The target is a SWIM-type domain-containing protein from Archaea.

Target sequence: MPMPDWIIEWIEKDRLVRNKYKISRKYLRRSKSMQFIEGEKKQDSEEWAWFKYMVISKKYGKYWVRYTDGLYECNCPFFSHRGICSHILGIAQLIDVWPKKETIFPSQKND

Starting antibody Fv, with heavy (HC) and light (LC) chains each numbered sequentially: VH: EVTLKESGPALVKPTQTLTLTCTFSGFSLSTIRVLVGWIRQPPGKALEWLANISGKKKILYNPSLKNRLTISKDTSKNQVVLTMTNMDPVDTATYYCAREYSFIFDVWGQGTMVTVSS VL: DIQMTQSPSSLSASVGDRVTITCLASEDILESLAWYQQKPGKAPKLLIYAASKLQSGVPSRFSGSGSGTDYTLTISSLQPEDFATYYCQQLLKTPYTFGGGTKVEIK

Computed backbone of the complex, before any changes:
């Protein structure tokens, strides 16, 4: 799956997210910086049920990226701020697995 | 203040099913970043991780015990429940629940001793 | 599974001594390692996470170091309240395995 339109729009409209996208492209050029740790596919499917990656930043050390059925998490501060980060964007581009929009923008339908 | 407390039977007969409840306060299971896990320790022996559950869909089991374990949650009651089938005397241990926050088991309950004996 | 080998299994030391406990992983664990203190009859208490980061409220005499497969917990000046068993745990891959423990006895 290519990058979803809603992520493209987010990158275009939010300068901070756009900067993290640019950083994520550096991780892609240095593939050793994104290491698969473990994961499990859904039964009878090529879809991931969950996985874990380590992303290595020379400046800041190591960051964990976890994924569960459309929901990404990272232990970096920017993820806590925006619900996305350069680490998640790097992994998503590397393996073509994108977050579901509702996991970042918990919708108006939560009522 | 974050706290967790284990409850359940102190004595279980071999082959029976153990059910343990972890009741916690000071946090909620609202995100994948917060999990509750179970760890056991046989008397005088090392700790063994059993399972983790998050506020979302994430459940992880120790593969060696996966066929015997079920972990579930009731977020409205701030509770996590562990069920372990076919108990054996070798399963005698202190059972702890603990919070995993940002990939770290940072707060532990006091533990509950479970003896498996005829 | 990643095996964690702790050494020594026990040690005796005097107040004020520098104590070093080692933990060897069967494969690179990328500094995904925690150290715990456990006193008799009590739950484990987190001391160190991410191999070298001191948990809030833990005295600065405790420190962690290491990388790859080799990790160390150091108590720079042993105090009477440090009588306990210490465990390492890897948090890289499930199952999240613990070391066998190191019992520290005060002379």
């Amino acid at each position: 799956m290519p990058m979803p339109d809603w992520i493209i729009e987010w990158i275009e409209k939010d300068r901070l997210v756009r900067n993290k996208y640019k950083i994520s492209r550096k991780y892609l050029r240095r593939s050793k910086s994104m290491q698969f740790i473990e994961g499990e596919k859904k039964q009878d499917s090529e879809e991931w049920a969950w996985f874990k990656y380590m992303v290595i930043s020379k400046k800041y050390g190591k960051y964990w990226v976890r994924y569960t059925d459309g929901l990404y998490e990272c232990n970096c501060p920017f993820f806590s701020h925006r619900g996305i980060c350069s680490h998640i964007l790097g992994i998503a581009q590397l393996i073509d697995v994108w977050p579901k929009k509702e996991t970042i923008f918990p919708s108006q339908k939560n009522d | 203040e974050v706290t967790l407390k284990e409850s359940g039977p102190a004595l279980v007969k071999p082959t029976q099913t153990l059910t343990l409840t972890c009741t916690f306060s000071g946090f909620s299971l609202s995100t994948i970043r917060v999990l509750v896990g179970w760890i056991r320790q046989p008397p005088g022996k090392a700790l063994e991780w059993l399972a983790n559950i998050s506020g979302k869909k994430k459940i992880l089991y120790n593969p060696s015990l996966k066929n015997r374990l079920t972990i579930s949650k009731d977020t409205s009651k701030n509770q996590v429940v562990l069920t372990m089938t076919n108990m054996d005397p070798v399963d005698t241990a202190t059972y702890y629940c603990a919070r995993e926050y940002s990939f770290i088991f940072d707060v532990w309950g006091q533990g509950t001793m479970v003896t498996v004996s005829s | 599974d990643i095996q964690m080998t702790q050494s020594p299994s026990s040690l005796s030391a005097s107040v004020g001594d520098r104590v070093t406990i080692t933990c060897l992983a069967s494969e690179d664990i990328l500094e995904s390692l925690a150290w715990y203190q456990q006193k008799p009859g009590k739950a484990p208490k987190l001391l160190i996470y991410a191999a070298s980061k001191l948990q809030s409220g833990v005295p600065s005499r405790f420190s962690g170091s290491g990388s790859g497969t080799d990790y160390t917990l150091t108590i720079s000046s042993l105090q009477p309240e440090d009588f306990a068993t210490y465990y390492c745990q890897q948090l890289l891959k499930t199952p999240y395995t613990f070391g066998g423990g190191t019992k520290v006895e005060i002379k």

All structures and binding outcomes described here are predictions from modeled complexes of target and binder, not measurements.

HC Arg33Lys + HC Phe103His is predicted to make the binder less potent than the starting design. HC Arg33, in CDR-H1, forms a salt bridge and a backbone hydrogen bond with target Glu73 and lies against target Phe79. HC Phe103, in CDR-H3, sits among target Lys52, Trp64, Arg66, Glu73 and Asn75. Lysine keeps the charge but lacks arginine's flat guanidinium group, and histidine offers a smaller, more polar ring. The variant cannot be placed reliably on the target, and neither mutation can be singled out.

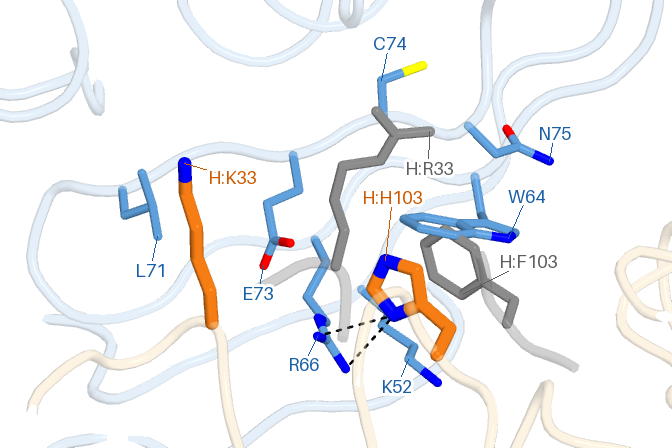
HC Arg33Lys + HC Phe103His near target Lys52, Trp64, Arg66 and Glu73, with old side chains in gray, new ones in orange and target residues in blue. These views use one predicted model apiece and draw its polar contacts as dashes; the text follows the consensus of the predictions, so the two can differ.

For the binder carrying HC Arg33Glu + LC Glu31Asp, modeled association is disfavored relative to the starting design. The first mutation puts a negative charge where arginine pairs with target Glu73. The second shortens the CDR-L1 side chain that forms a salt bridge with target Lys62. Repulsion and lost reach are both plausible causes, but the modeled complex is too uncertain to distinguish them.

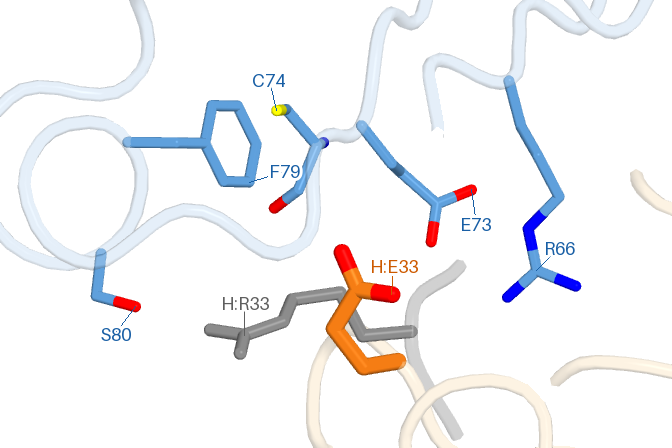
HC Arg33Glu with target Arg66, Glu73, Phe79 and Ser80.

When HC Glu100Tyr is introduced into the starting design, predicted binding declines sharply. This CDR-H3 glutamate forms a salt bridge with target Arg66, which a neutral, bulky tyrosine cannot reproduce. Losing the charge pair is a likely explanation, although the variant yields no dependable binding geometry.

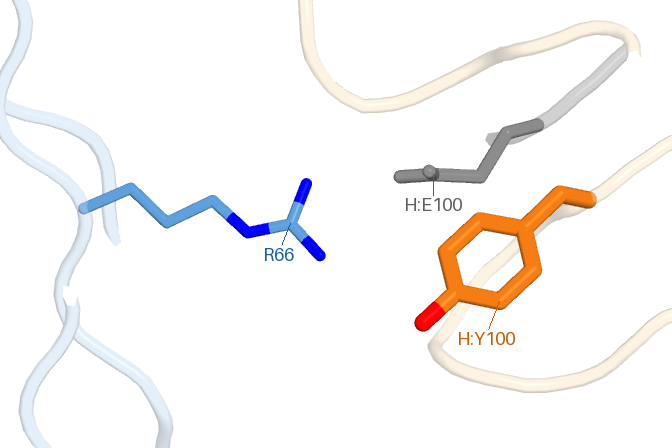
HC Glu100Tyr beside target Arg66.

Versus the starting design, LC Ser32Tyr is predicted to bind far worse. The small CDR-L1 serine rests against target Trp64. A tyrosine could in principle stack on tryptophan, but the result suggests that there is too little room for a ring here. Without a reliable model of the variant, crowding remains an inference.

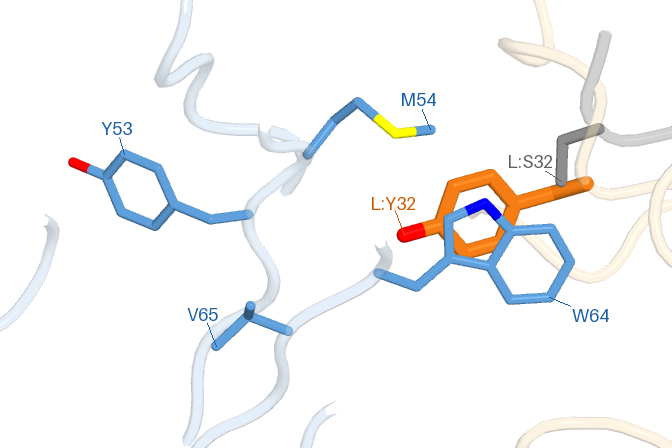
LC Ser32Tyr with target Tyr53, Met54, Trp64 and Val65.

HC Lys56Val + LC Thr94Ser is expected to render the binder more potent than the starting design, and this variant becomes the best design so far. In CDR-H2, HC Lys56 touches target Leu71, whereas the compact, nonpolar valine meets both target Thr68 and Leu71. Nearby HC Lys58 also gains contact with target Thr68. In CDR-L3, LC Ser94 keeps threonine's backbone and side-chain hydrogen bonds to target Glu38 but, lacking the methyl group, no longer packs against it. This comparison alone does not divide the credit between the mutations.

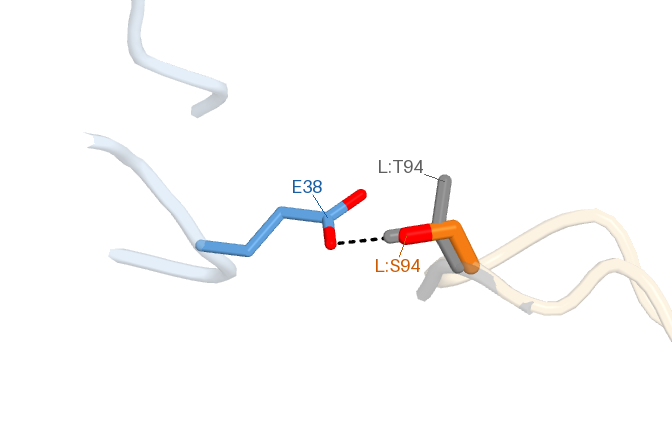
LC Thr94Ser beside target Glu38.

With the reversion LC Ser94Thr, computed association is less favorable than for the best design so far, so serine stays. Either residue hydrogen-bonds to target Glu38 in the same way, and the differences appear on the other chain. HC Ile32 gains contact with target Phe79, while HC Arg33, Val56 and Lys58 lose packing against target Glu73, Thr68 and Trp50, respectively. Serine thus appears to contribute in its own right, perhaps because threonine's methyl group alters how the whole Fv sits.

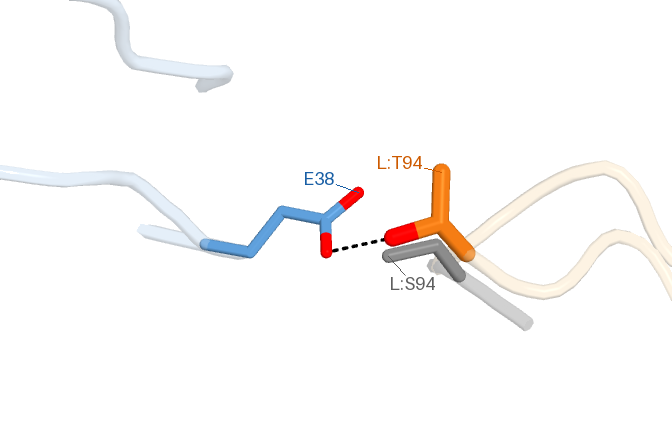
LC Ser94Thr beside target Glu38.

When HC Val56Arg + LC Glu31Gln is introduced into the best design so far, modeled binding declines. HC Arg56 retains contact with target Leu71 but not Thr68, much like the original lysine. LC Gln31 replaces the salt bridge to target Lys62 with a hydrogen bond from a neutral amide. Elsewhere, LC Tyr96 gains a hydrogen bond to target Glu38, and LC Leu92 loses contact with target Trp64. The reduced packing, the missing charge pair or both could account for the decline.

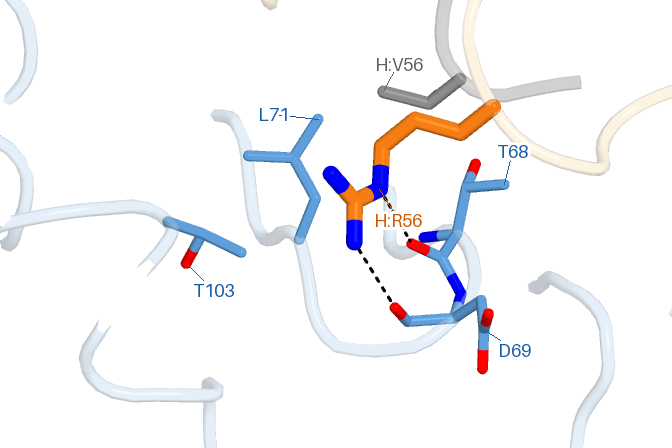
HC Val56Arg with target Thr68, Asp69, Leu71 and Thr103.

Against the best design so far, HC Phe103Asn is predicted to bind better and is carried forward. The phenylalanine lies against target Trp64, Arg66 and Asn75, a largely polar setting for a hydrophobic ring. Asparagine keeps the tryptophan contact and adds a hydrogen bond to target Lys52, suggesting that a small amide suits this site better. LC Leu30 and Leu92 also gain hydrophobic contacts with target Ile56 and Met54, respectively. The improvement comes despite lost contacts between HC Val56 and target Leu71, HC Lys58 and target Thr68, and LC Ser32 and target Trp64.

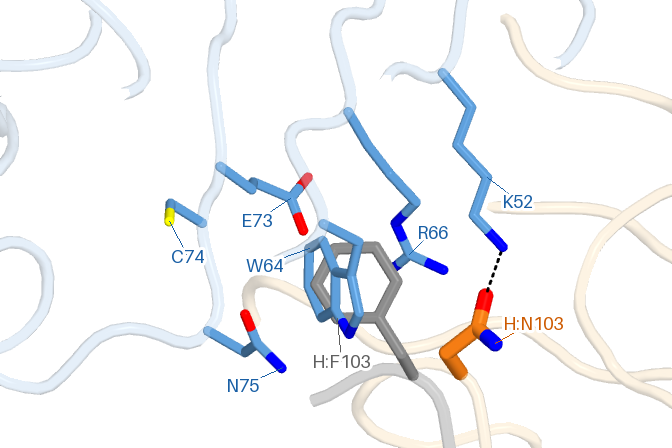
HC Phe103Asn with target Lys52, Trp64, Arg66, Glu73 and Asn75.

HC Leu60Asp is predicted to leave the binder less potent than the best design so far. The CDR-H2 leucine leans on target Trp50, whereas aspartate makes no persistent contact with the target. A hydrogen bond from LC Ser94 to target Glu38 is also lost. A short, charged side chain is probably a poor substitute for leucine's nonpolar surface beside the indole ring.

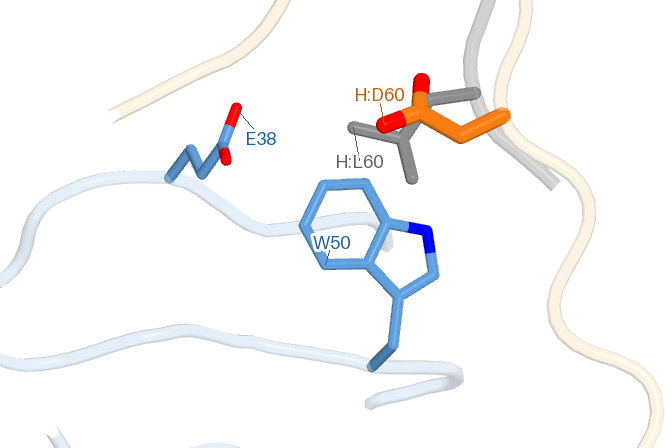
HC Leu60Asp with target Glu38 and Trp50.

For the binder carrying LC Leu92Phe, modeled association is disfavored relative to the best design so far. At this CDR-L3 position, both residues contact target Ile37 and Met54 and make a backbone hydrogen bond to target Lys52, so the local contacts do not explain the result. LC Leu30 does lose its contact with target Ile56, which may mean that the larger ring disturbs neighboring packing.

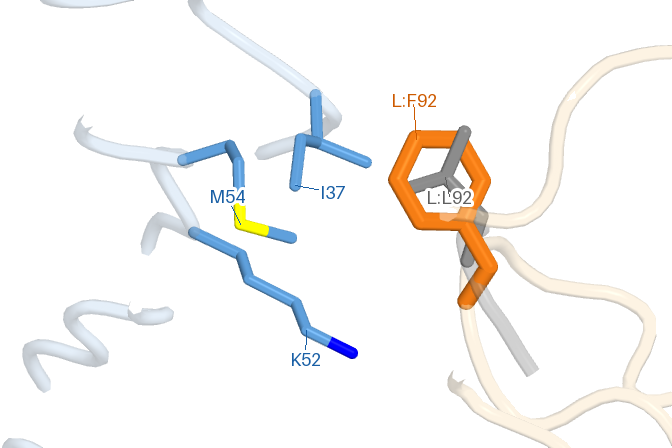
LC Leu92Phe with target Ile37, Lys52 and Met54.

When HC Glu100Tyr is introduced again, now into the best design so far, predicted binding falls steeply. The tyrosine only grazes target Arg66, and the salt bridge is gone. HC Asn103 now packs against and hydrogen-bonds to that arginine, giving up its bond to target Lys52. HC Ile32 gains contact with target Thr68, while LC Leu30 loses target Ile56. A large penalty in both backgrounds supports the inference that the charge pair is central to this interface.

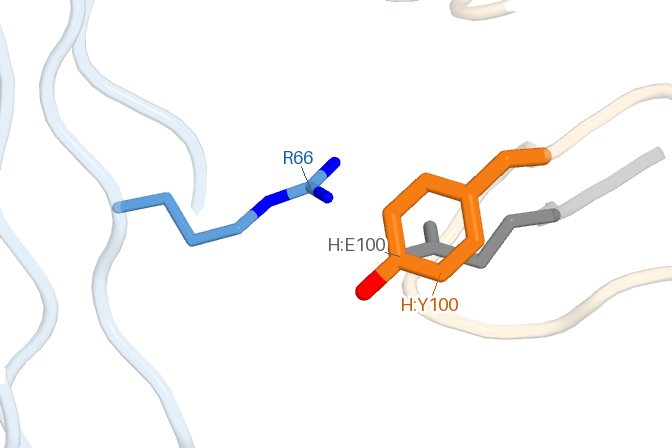
HC Glu100Tyr and target Arg66.

Versus the best design so far, HC Val56Tyr is computed to bind better and is retained. Valine at this stage touches only target Thr68. Tyrosine spans target Thr68, Asp69 and Leu71 and hydrogen-bonds to the backbone of target Asp69. A broad ring tipped with a hydroxyl seems to fit this partly polar patch better than a short aliphatic group. HC Arg33 also gains contact with target Leu71 and a hydrogen bond to the backbone of target Tyr72. HC Lys57 comes close to target Lys100, but any repulsion appears to be outweighed.

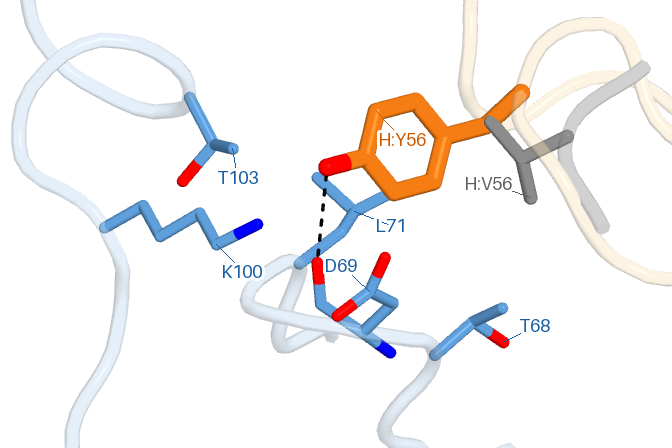
HC Val56Tyr with target Thr68, Asp69, Leu71 and Lys100.

HC Glu100Asp is expected to make the binder less potent than the best design so far. Aspartate preserves the charge but is one methylene shorter, and it holds no stable contact with target Arg66 or any other target residue. HC Arg33 also loses its contacts with target Leu71 and Tyr72, and HC Lys58 parts from target Thr68. The position evidently needs reach as well as negative charge.

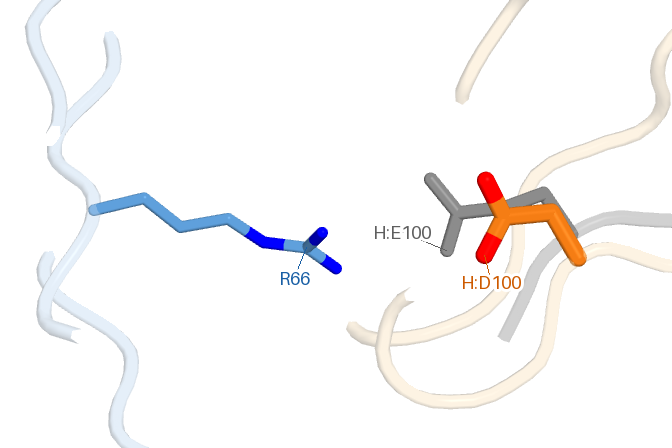
HC Glu100Asp beside target Arg66.

For the binder carrying HC Ser102Gly, predicted association is about on par with the best design so far, which stays unchanged. This CDR-H3 serine makes only glancing contact with target Trp64, Arg66, Glu73 and Asn75, and glycine brushes the same residues except the asparagine. The serine side chain probably contributes little.

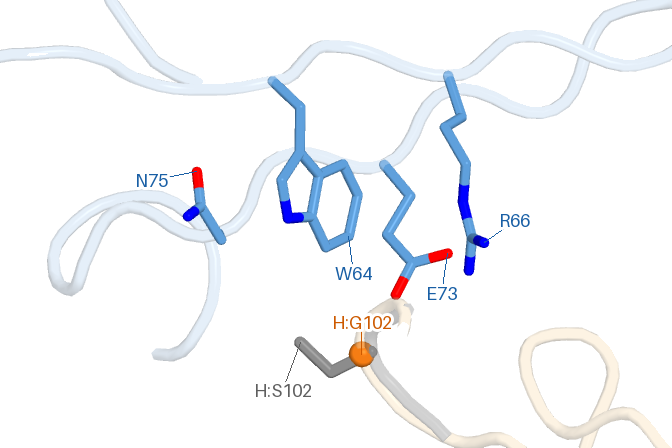
HC Ser102Gly with target Trp64, Arg66, Glu73 and Asn75.

When LC Glu31Tyr is placed in the best design so far, computed binding weakens. Tyrosine lies against target Lys62 but cannot form the glutamate's salt bridge. No other contact changes, suggesting that pairing with this lysine's charge is worth more than packing along its side chain. That reading also fits the earlier double variant containing LC Gln31.

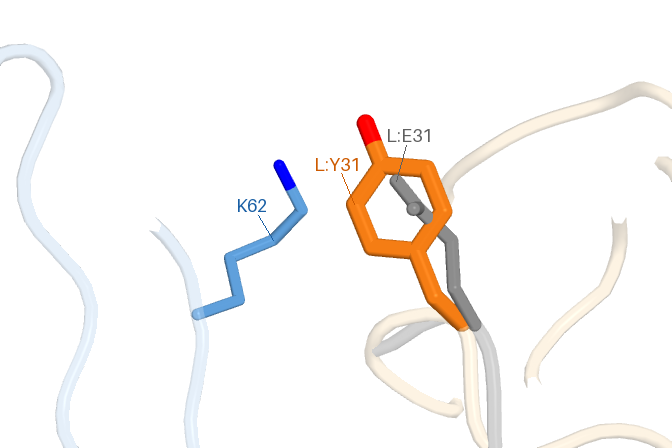
LC Glu31Tyr beside target Lys62.

Compared with the best design so far, HC Lys58Tyr + HC Asn103Tyr is predicted to bind worse. In CDR-H2, HC Tyr58 keeps the contacts with target Trp50 and Thr68 and packs against target Arg66, where lysine brings a like charge close. HC Tyr103 contacts target Trp64 and Arg66 but forfeits the hydrogen bonds that asparagine makes in this background to target Lys52 and Arg66. HC Arg33 gains a hydrogen bond to target Ser80 while losing target Leu71 and Tyr72. The lost polar bonds at HC position 103 are a plausible cause, consistent with the preference for asparagine over phenylalanine, but neither mutation is tested alone.

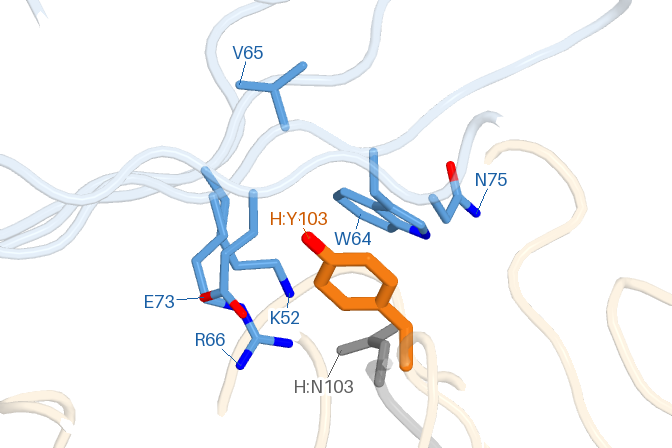
HC Asn103Tyr with target Lys52, Trp64, Arg66, Glu73 and Asn75.

The best design overall differs from the start by HC Lys56Tyr + HC Phe103Asn + LC Thr94Ser. It is predicted to bind far better than the starting design, and its interface is modeled with confidence.

Final sequence: VH: EVTLKESGPALVKPTQTLTLTCTFSGFSLSTIRVLVGWIRQPPGKALEWLANISGYKKILYNPSLKNRLTISKDTSKNQVVLTMTNMDPVDTATYYCAREYSNIFDVWGQGTMVTVSS VL: DIQMTQSPSSLSASVGDRVTITCLASEDILESLAWYQQKPGKAPKLLIYAASKLQSGVPSRFSGSGSGTDYTLTISSLQPEDFATYYCQQLLKSPYTFGGGTKVEIK

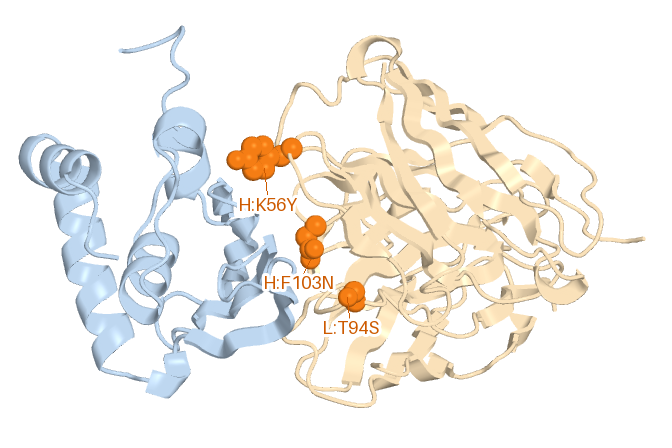
The whole final complex, with the target in pale blue, the binder in pale orange and the side chains of HC Tyr56, HC Asn103 and LC Ser94 as orange spheres.

Against this target, the predictions favor a binder that meets the basic residues with acidic or polar side chains of suitable length. Glutamate at HC 100 pairs with target Arg66, glutamate at LC 31 pairs with target Lys62, and asparagine at HC 103 hydrogen-bonds to target Lys52 and Arg66. Around these, the models favor tyrosine at HC 56 across target Thr68, Asp69 and Leu71, leucine at HC 60 against target Trp50, and leucine at LC 92 against target Ile37 and Met54. A small serine is preferred at LC 32 and at LC 94, where it bonds to target Glu38. HC Arg33, lying along target Leu71, Glu73 and Phe79, seems worth keeping, although it is replaced only in double variants.

The predictions disfavor neutralizing either glutamate, shortening HC Glu100 or placing an acid at HC 60. Added aromatic bulk helps at HC 56, where it brings both wider packing and a hydrogen bond. It is disfavored at HC 103, LC 31 and LC 92, and most strongly at HC 100 and LC 32.